# Mutating an antibody against a Caulobacter mRNA interferase

Target, mRNA interferase from Caulobacter sp. BK020: MVTGGDVARGEVWLANFDPTIGREIQKTRPCVIVSPNELNTTVRTLLVVPMTTKGWVTSFRVPVVFNGKDGLLVPDQMRSIDRRRLRKKLGALAADELETLLGVVRTIFET

Starting Fv, with heavy (HC) and light (LC) chains each numbered sequentially: VH: QVQLVQSGAEVKKPGSSVKVSCKASGYNFNYHSIHWVRQAPGQGLEWMGVILPYYGRADYNQRFKGRVTITADESTSTAYMELSSLRSEDTAVYYCARIDLIDGDFAYWGQGTLVTVSS VL: DIVMTQTPLSLSVTPGQPASISCRSSRSIVDFFGNTDLHWYLQKPGQSPQLLIYKVSNRFIGVPDRFSGSGSGTDFTLKISRVEAEDVGVYYCSQNDQGPYTFGQGTKLEIK

Predicted structure:
């Protein structure tokens, strides 16, 4: 069980996404905290972007090598989750990886 | 038609260094990592490390303890592996390889570069 | 480091007969994504390794269906239902759950 005081933007956590529906990412998976720290310290839920090891490399997906593994960040499956779904901190993205991810997230919401 | 084409064979003396190149084509070089794997004569495969060219940052097998440097040049779509302080046991064929993130693992390999370290 | 142990280390097979190669990991190779990161490669004489099976049982594109993979936990098997002459070479299992990535010692397949 993870307390809210130990979570920061850019951190990579193993999180439980069950139950889910349809095409959503299921099971326990790594995800990146993308909500700002101002919110992370005040509200119970977090905005997260899941990571996968399978998928097309496109301009709206962010390639990474995390802990030696090739993967993709999947901003189009960004979710709000209760912080109690976090299981284990796996590390954090490098600054340039986080900047790239946040840029793609902003692009998804631009008009 | 992903292709990885490596530089030619090299003969080196102990204590020197070698830099092997791997030129990629048929895909967007920046968005796919390049791994390096070596094979001593008559022996198995040993993973050396990986670089994702987009970020220019490499991760290494600790066995090489700072003797290996992996880099990428985006403008030429070429990855490099440099191994320093060469010893006779570094005699091997050095491969670059790429993972297929859709349906695979190391699906694409260079042709290999024989590096011979002899006194 | 995770040690990958293959048996047998060499195998001599009459054409048309089945072959089976075992691979054991020194510990679990289930990654944080839930994948069992066990892969099989064939290195034909004088060639680079080529991917056959990824994530235990998935055939890579273009790999004949006479090749199949199975296993769970730490014990895995590559099977060839009917060995052909072009199957000659060295077979490697590998893991990429945890760095450094590691390979089995190889199993040399020969035709009788």
């Amino acid at each position: 069980m993870v307390t809210g005081g130990d979570v920061a933007r850019g951190e990579v956590w193993l999180a439980n996404f069950d139950p889910t529906i349809g095409r959503e990412i299921q099971k326990t998976r790594p995800c990146v905290i993308v909500s700002p720290n101002e919110l992370n310290t005040t509200v119970r839920t977090l905005l997260v972007v899941p990571m996968t090891t399978k998928g097309w490399v496109t301009s709206f997906r962010v390639p990474v090598v995390f802990n030696g593994k090739d993967g993709l960040l999947v901003p189009d499956q960004m979710r709000s989750i209760d912080r109690r779904r976090l299981r284990k901190k796996l590390g954090a993205l490098a600054a340039d990886e986080l900047e790239t991810l946040l840029g793609v997230v902003r692009t998804i919401f631009e008009t | 038609q992903v292709q990885l084409v490596q530089s030619g064979a090299e003969v080196k003396k102990p204590g020197s260094s070698v830099k092997v190149s791997c030129k990629a084509s048929g895909y967007n070089f920046n968005y796919h990592s390049i791994h390096w794997v070596r094979q001593a004569p008559g022996q198995g495969l040993e993973w050396m490390g990986v670089i994702l060219p987009y970020y220019g940052r490499a991760d290494y097998n600790q066995r090489f303890k700072g003797r290996v440097t992996i880099t990428a040049d985006e403008s030429t779509s070429t990855a490099y592996m440099e191994l320093s302080s060469l010893r006779s046991e570094d005699t091997a064929v050095y491969y670059c390889a790429r993972i297929d993130l859709i349906d695979g693992d190391f699906a694409y390999w260079g042709q290999g570069t024989l590096v011979t370290v002899s006194s | 480091d995770i040690v990958m142990t293959q048996t047998p280390l060499s195998l001599s097979v009459t054409p048309g007969q089945p072959a089976s190669i075992s691979c054991r990991s020194s510990r679990s190779i289930v990654d944080f994504f839930g994948n069992t990161d066990l892969h099989w490669y064939l290195q034909k004489p004088g060639q680079s390794p080529q991917l056959l099976i990824y994530k235990v049982s998935n055939r890579f594109i273009g790999v004949p269906d006479r090749f199949s993979g199975s296993g769970s936990g730490t014990d895995f098997t590559l099977k060839i239902s009917r060995v052909e002459a072009e199957d000659v070479g060295v077979y490697y299992c590998s893991q990429n759950d945890q760095g450094p990535y590691t390979f089995g010692q190889g199993t040399k397949l020969e035709i009788k």

All structures and binding effects here are model predictions, and experiments might show otherwise.

## Design 1

HC Y54→F changes a ring resting on target T100, and LC N35→K replaces a hydrogen-bond partner of target T53. Predicted binding is unchanged, so the starting design remains the incumbent. The phenylalanine still meets T100, while the lysine finds no steady partner. Neither the hydroxyl nor the T53 bond appears essential.

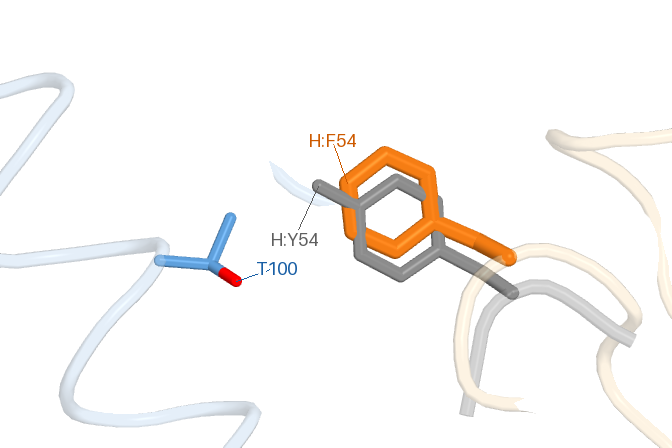
HC Y54→F beside target T100, with the old side chain gray, the new one orange and the target blue. Each close-up shows one of several predicted models, with close polar atoms joined by dashes; the text goes by what most predictions agree on, which may be fewer bonds.

## Design 2

LC F60→Y alters a residue without steady target contact. LC Y101→F alters one that lies against target G68 and hydrogen-bonds to its backbone. The pair is predicted to be tolerated but is not kept. LC Y60 stays unengaged and LC F101 still covers G68, suggesting that the ring suffices here.

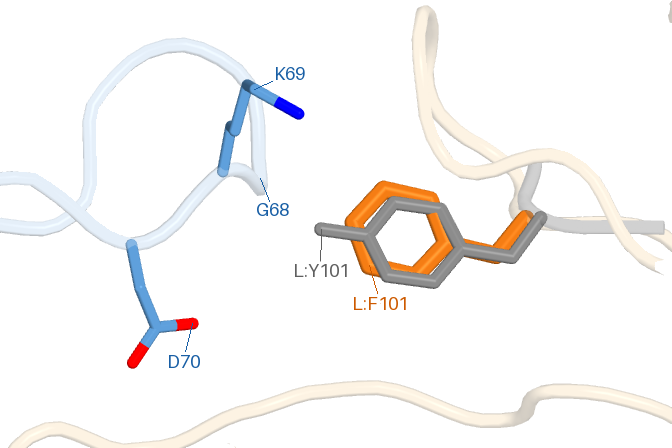
LC Y101→F with target G68, K69 and D70.

## Design 3

HC R57→L removes the charge paired with target D96 and E97, and HC D103→N the charge paired with target K54. LC F33→I replaces a ring lying among target P30, M51, T52, T53 and K69. This design ranks far worse, and the model cannot place it reliably. Lost salt bridges, reduced packing or both could be responsible.

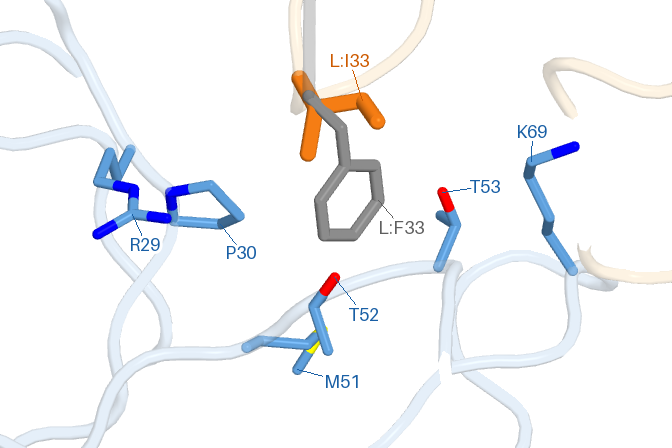
LC F33→I with target R29, P30, M51–T53 and K69.

## Design 4

HC Y55→V shortens a residue that hydrogen-bonds to the target P63 backbone and leans on D96 and E97. LC D31→L replaces an acid paired with target K69. Predicted binding is sharply reduced, with no dependable docking. Neither new side chain can make polar bonds, a plausible cause.

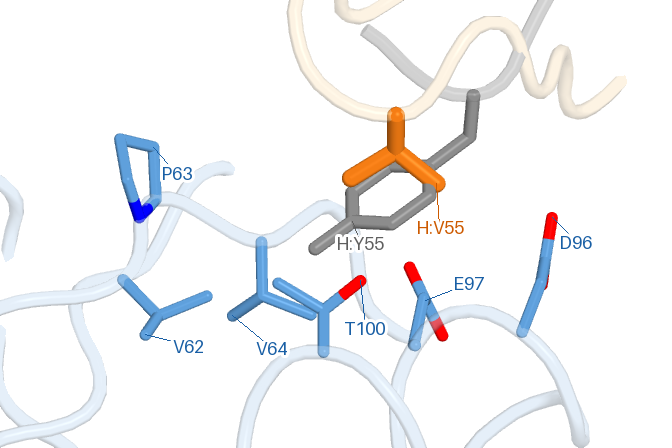
HC Y55→V with target V62–V64, D96, E97 and T100.

## Design 5

HC R57→K changes the partner of target D96 and E97, while LC F32→E puts an acid where a ring touches target P30 and L90. By the model, this design is less likely to bind. The lysine loses the salt bridges and only grazes target A94, and HC H32 leaves target V57. The glutamate still meets P30 and L90, though its charge probably suits them poorly.

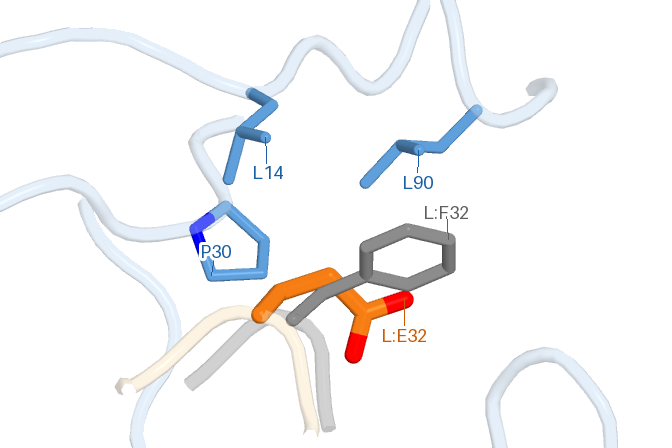
LC F32→E with target L14, P30 and L90.

## Design 6

HC Y54→F, at target T100, returns with HC I102→W, at target G55 and W56, and LC N96→P, whose original backbone hydrogen-bonds to target K69. The combination is predicted to be highly damaging and yields no trustworthy complex. Since the first mutation is tolerated in design 1, suspicion falls on tryptophan's bulk or proline's backbone constraint.

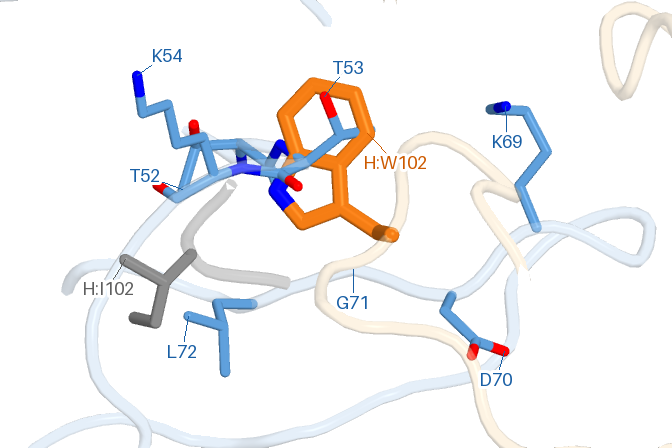
HC I102→W laid onto the earlier design's pose, with target T52–K54 and K69–L72.

## Design 7

HC S33→L replaces a small hydrogen-bond partner of target D70, and LC D97→E lengthens a residue that just brushes target K69. The design ranks far below the incumbent, its placement uncertain. Leucine may crowd D70 while denying it a hydroxyl, although the glutamate could contribute.

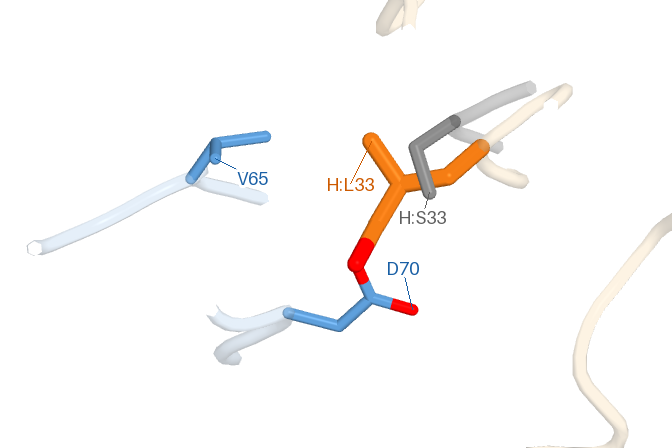
HC S33→L with target V65 and D70.

## Design 8

HC Y55→H changes the ring at target P63, D96 and E97. LC D31→T removes a charge facing target K69, and LC Y101→W enlarges the ring on target G68. Predicted binding is greatly reduced, and no convincing pose emerges. As in design 4, HC Y55 and LC D31 go together, so their roles cannot be separated.

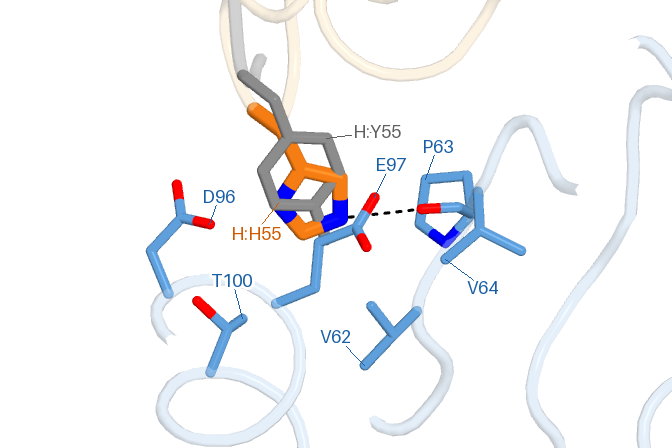
HC Y55→H with target V62–V64, D96, E97 and T100.

## Design 9

HC I99→T alters a residue against target D70, and LC Y101→H the ring bonded to the target G68 backbone. The result ranks worse. Threonine hydrogen-bonds to D70, and histidine keeps the G68 bond without the packing. HC H32, H35 and D103 lose target V57, D70 and K54, respectively. The new bond apparently cannot offset these losses.

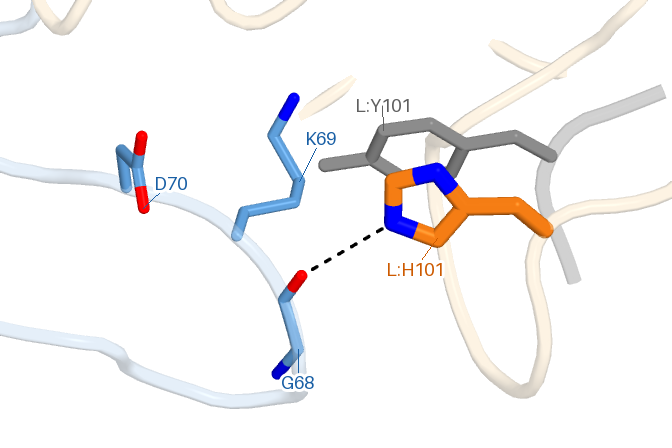
LC Y101→H with target G68, K69 and D70.

## Design 10

HC R57→K, opposite target D96 and E97, is combined with LC Y101→F, over target G68. The model finds binding far less likely and settles on no reliable arrangement. Given designs 2 and 5, lysine is the stronger suspect: it keeps the charge but lacks arginine's reach and broad hydrogen-bonding head.

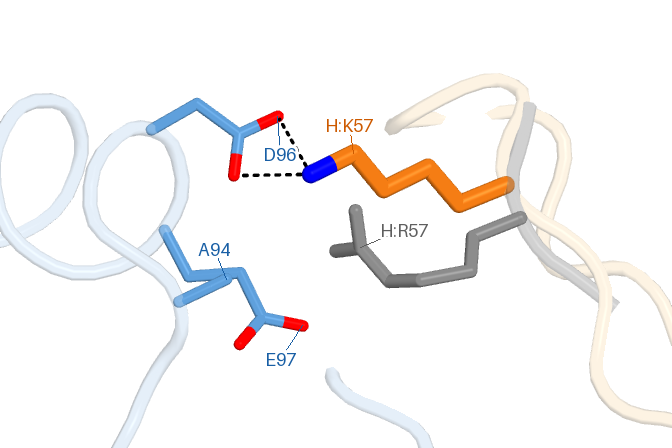
HC R57→K with target A94, D96 and E97.

## Design 11

HC L101→M changes a residue that touches target D70 and bonds backbone to backbone with target G55. LC Y101→F again removes the hydroxyl at target G68. Predicted binding is improved, and both mutations enter the incumbent. Methionine preserves the G55 bond and reaches target T53 and G71, while phenylalanine stays on G68. The flexible methionine probably fits this groove better, though it is never tested alone.

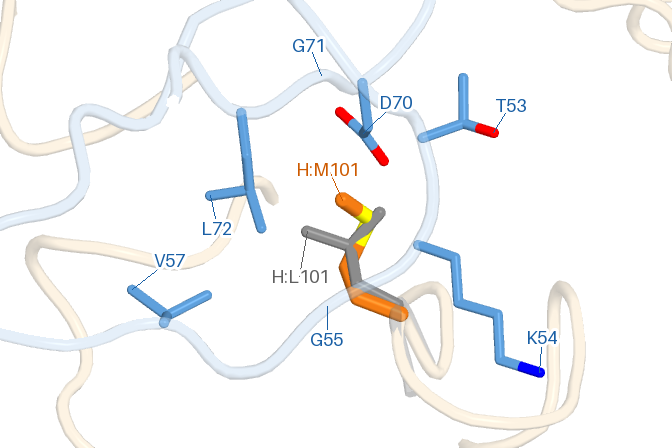
HC L101→M with target T53–G55, V57 and D70–L72.

## Design 12

HC Y55→R replaces the ring at target P63, D96 and E97. HC D59→E extends an acid that skims target G68, and LC D31→Y removes a salt bridge to target K69. Together they are predicted to be very damaging. Arginine turns to target T100, glutamate reaches target F66–G68, and tyrosine makes no lasting contact. HC H35 loses its bond to target D70, and HC M101 its bond to target G55. The new contacts seem poor substitutes for the old.

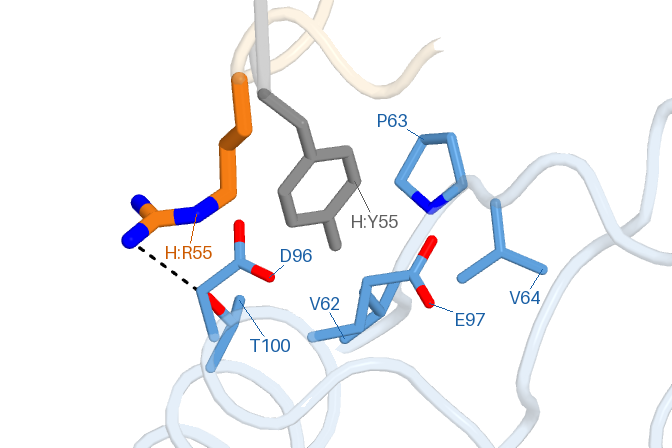
HC Y55→R with target V62–V64, D96, E97 and T100.

## Design 13

HC H35→Y changes a hydrogen-bond partner of target D70, alongside HC Y54→F at target T100. This design ranks better and becomes the incumbent. The tyrosine lies against D70 and bonds to both its side chain and backbone, while phenylalanine keeps T100. HC V50 gains target G68, and LC N96 engages target K69 more fully. Tyrosine's longer reach is the likelier benefit, though the pair leaves that open.

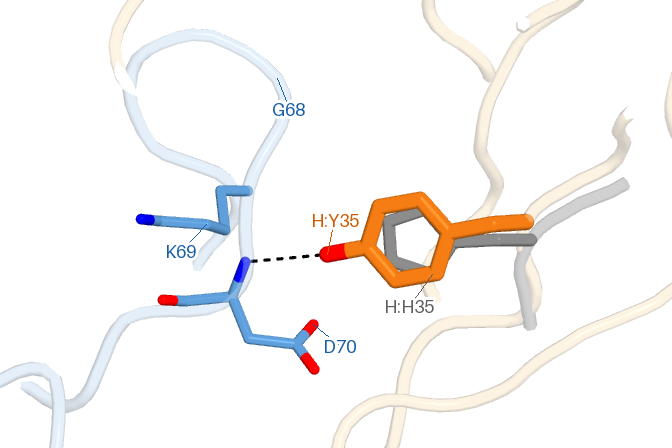
HC H35→Y with target G68, K69 and D70.

## Design 14

HC I99→Q alters a residue now only grazing target K69 and D70. LC F33→W enlarges the ring against target P30 and M51–T53. Predicted binding is markedly reduced. Glutamine remains marginal, and tryptophan misses T52. HC Y35 trades the D70 backbone for that of target G68, and HC V50 loses G68. These modest shifts hardly explain so large a drop.

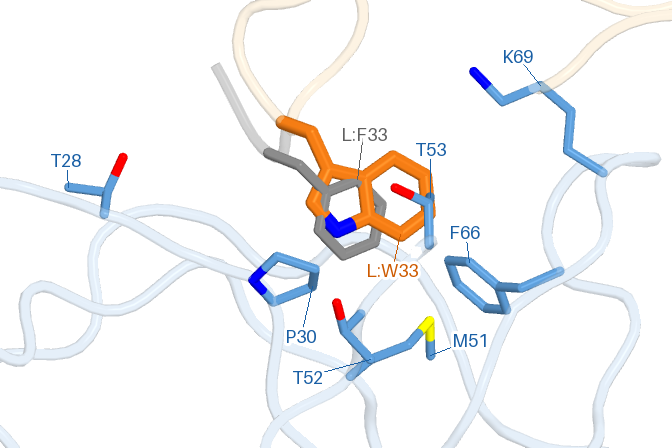
LC F33→W with target T28, P30, M51–T53, F66 and K69.

## Design 15

HC I99→Q, near target D70, and LC F33→W, at target P30 and M51–T53, are joined by LC F32→P, replacing a ring on target L14, P30 and L90. The trio is predicted to be tolerated, and the incumbent stands. Proline keeps P30 and L90, glutamine bonds to the D70 backbone, and tryptophan retains T52 and bonds to the M51 backbone. Only proline distinguishes this from design 14, so it accounts for the recovery, perhaps by shaping the loop to seat tryptophan.

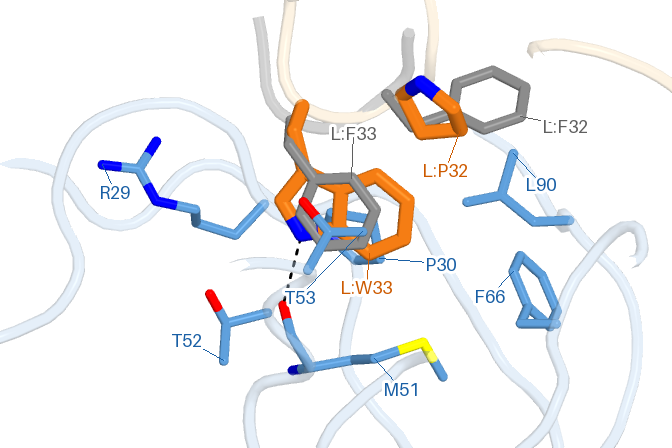
LC F33→W and F32→P with target R29, P30, M51–T53, F66 and L90.

## Design 16

LC F32→P, at target L14, P30 and L90, and LC F33→W, at target P30 and M51–T53, come with LC G99→I, where glycine has no steady contact. By the model, binding is more likely, and all three are kept. Proline holds P30 and L90, while tryptophan bonds to the M51 backbone and adds target F66. Isoleucine only brushes target N67 and G68. The edge over design 15 could come from adding LC I99, retaining HC I99, or both.

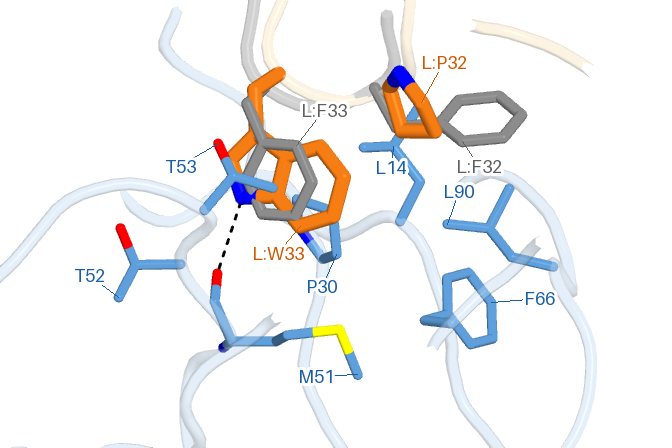
LC F33→W and F32→P with target L14, P30, M51–T53, F66 and L90.

## What the predictions favor

Design 16 is the best overall, ranking far above the start with a confidently modelled interface. It carries HC H35→Y, Y54→F and L101→M, and LC F32→P, F33→W, G99→I and Y101→F.

Final sequence: VH: QVQLVQSGAEVKKPGSSVKVSCKASGYNFNYHSIYWVRQAPGQGLEWMGVILPFYGRADYNQRFKGRVTITADESTSTAYMELSSLRSEDTAVYYCARIDMIDGDFAYWGQGTLVTVSS VL: DIVMTQTPLSLSVTPGQPASISCRSSRSIVDPWGNTDLHWYLQKPGQSPQLLIYKVSNRFIGVPDRFSGSGSGTDFTLKISRVEAEDVGVYYCSQNDQIPFTFGQGTKLEIK

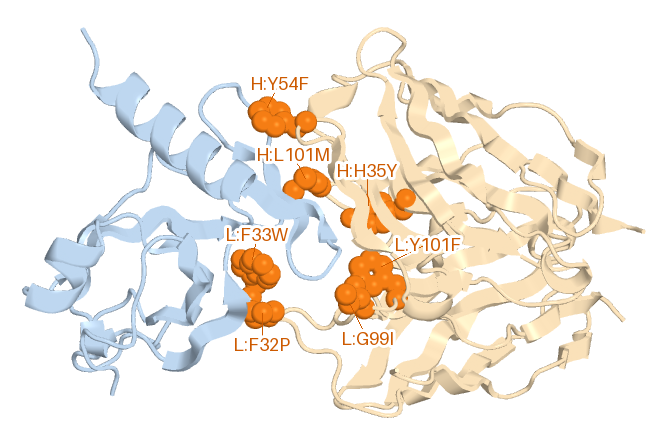
The final complex, with the target pale blue, the binder pale orange and side chains that differ from the start as orange spheres.

The predictions favor surrounding the target's G68–D70 segment with complementary groups: hydroxyls at HC 33 and 35 for D70, acids at LC 31 and 37 for K69, and phenylalanine at LC 101 over G68. Arginine at HC 57 suits target D96 and E97, with tyrosine at HC 55 reaching the P63 backbone and an acid at HC 103 facing K54.

Packing comes from HC L52 along target P63–V65, HC F54 on T100, flexible HC M101 between T53 and L72, and HC I102 against W56. At target P30 and M51, tryptophan at LC 33 is favored when paired with proline at LC 32.

Although the evidence comes from combined mutations, the predictions argue against replacing HC R57, even with lysine, or changing HC Y55 and LC D31 together. Bulk at HC 33 or 102, proline at LC 96 and an acid at LC 32 are also suspect, and polar replacements at HC 99 show no predicted benefit.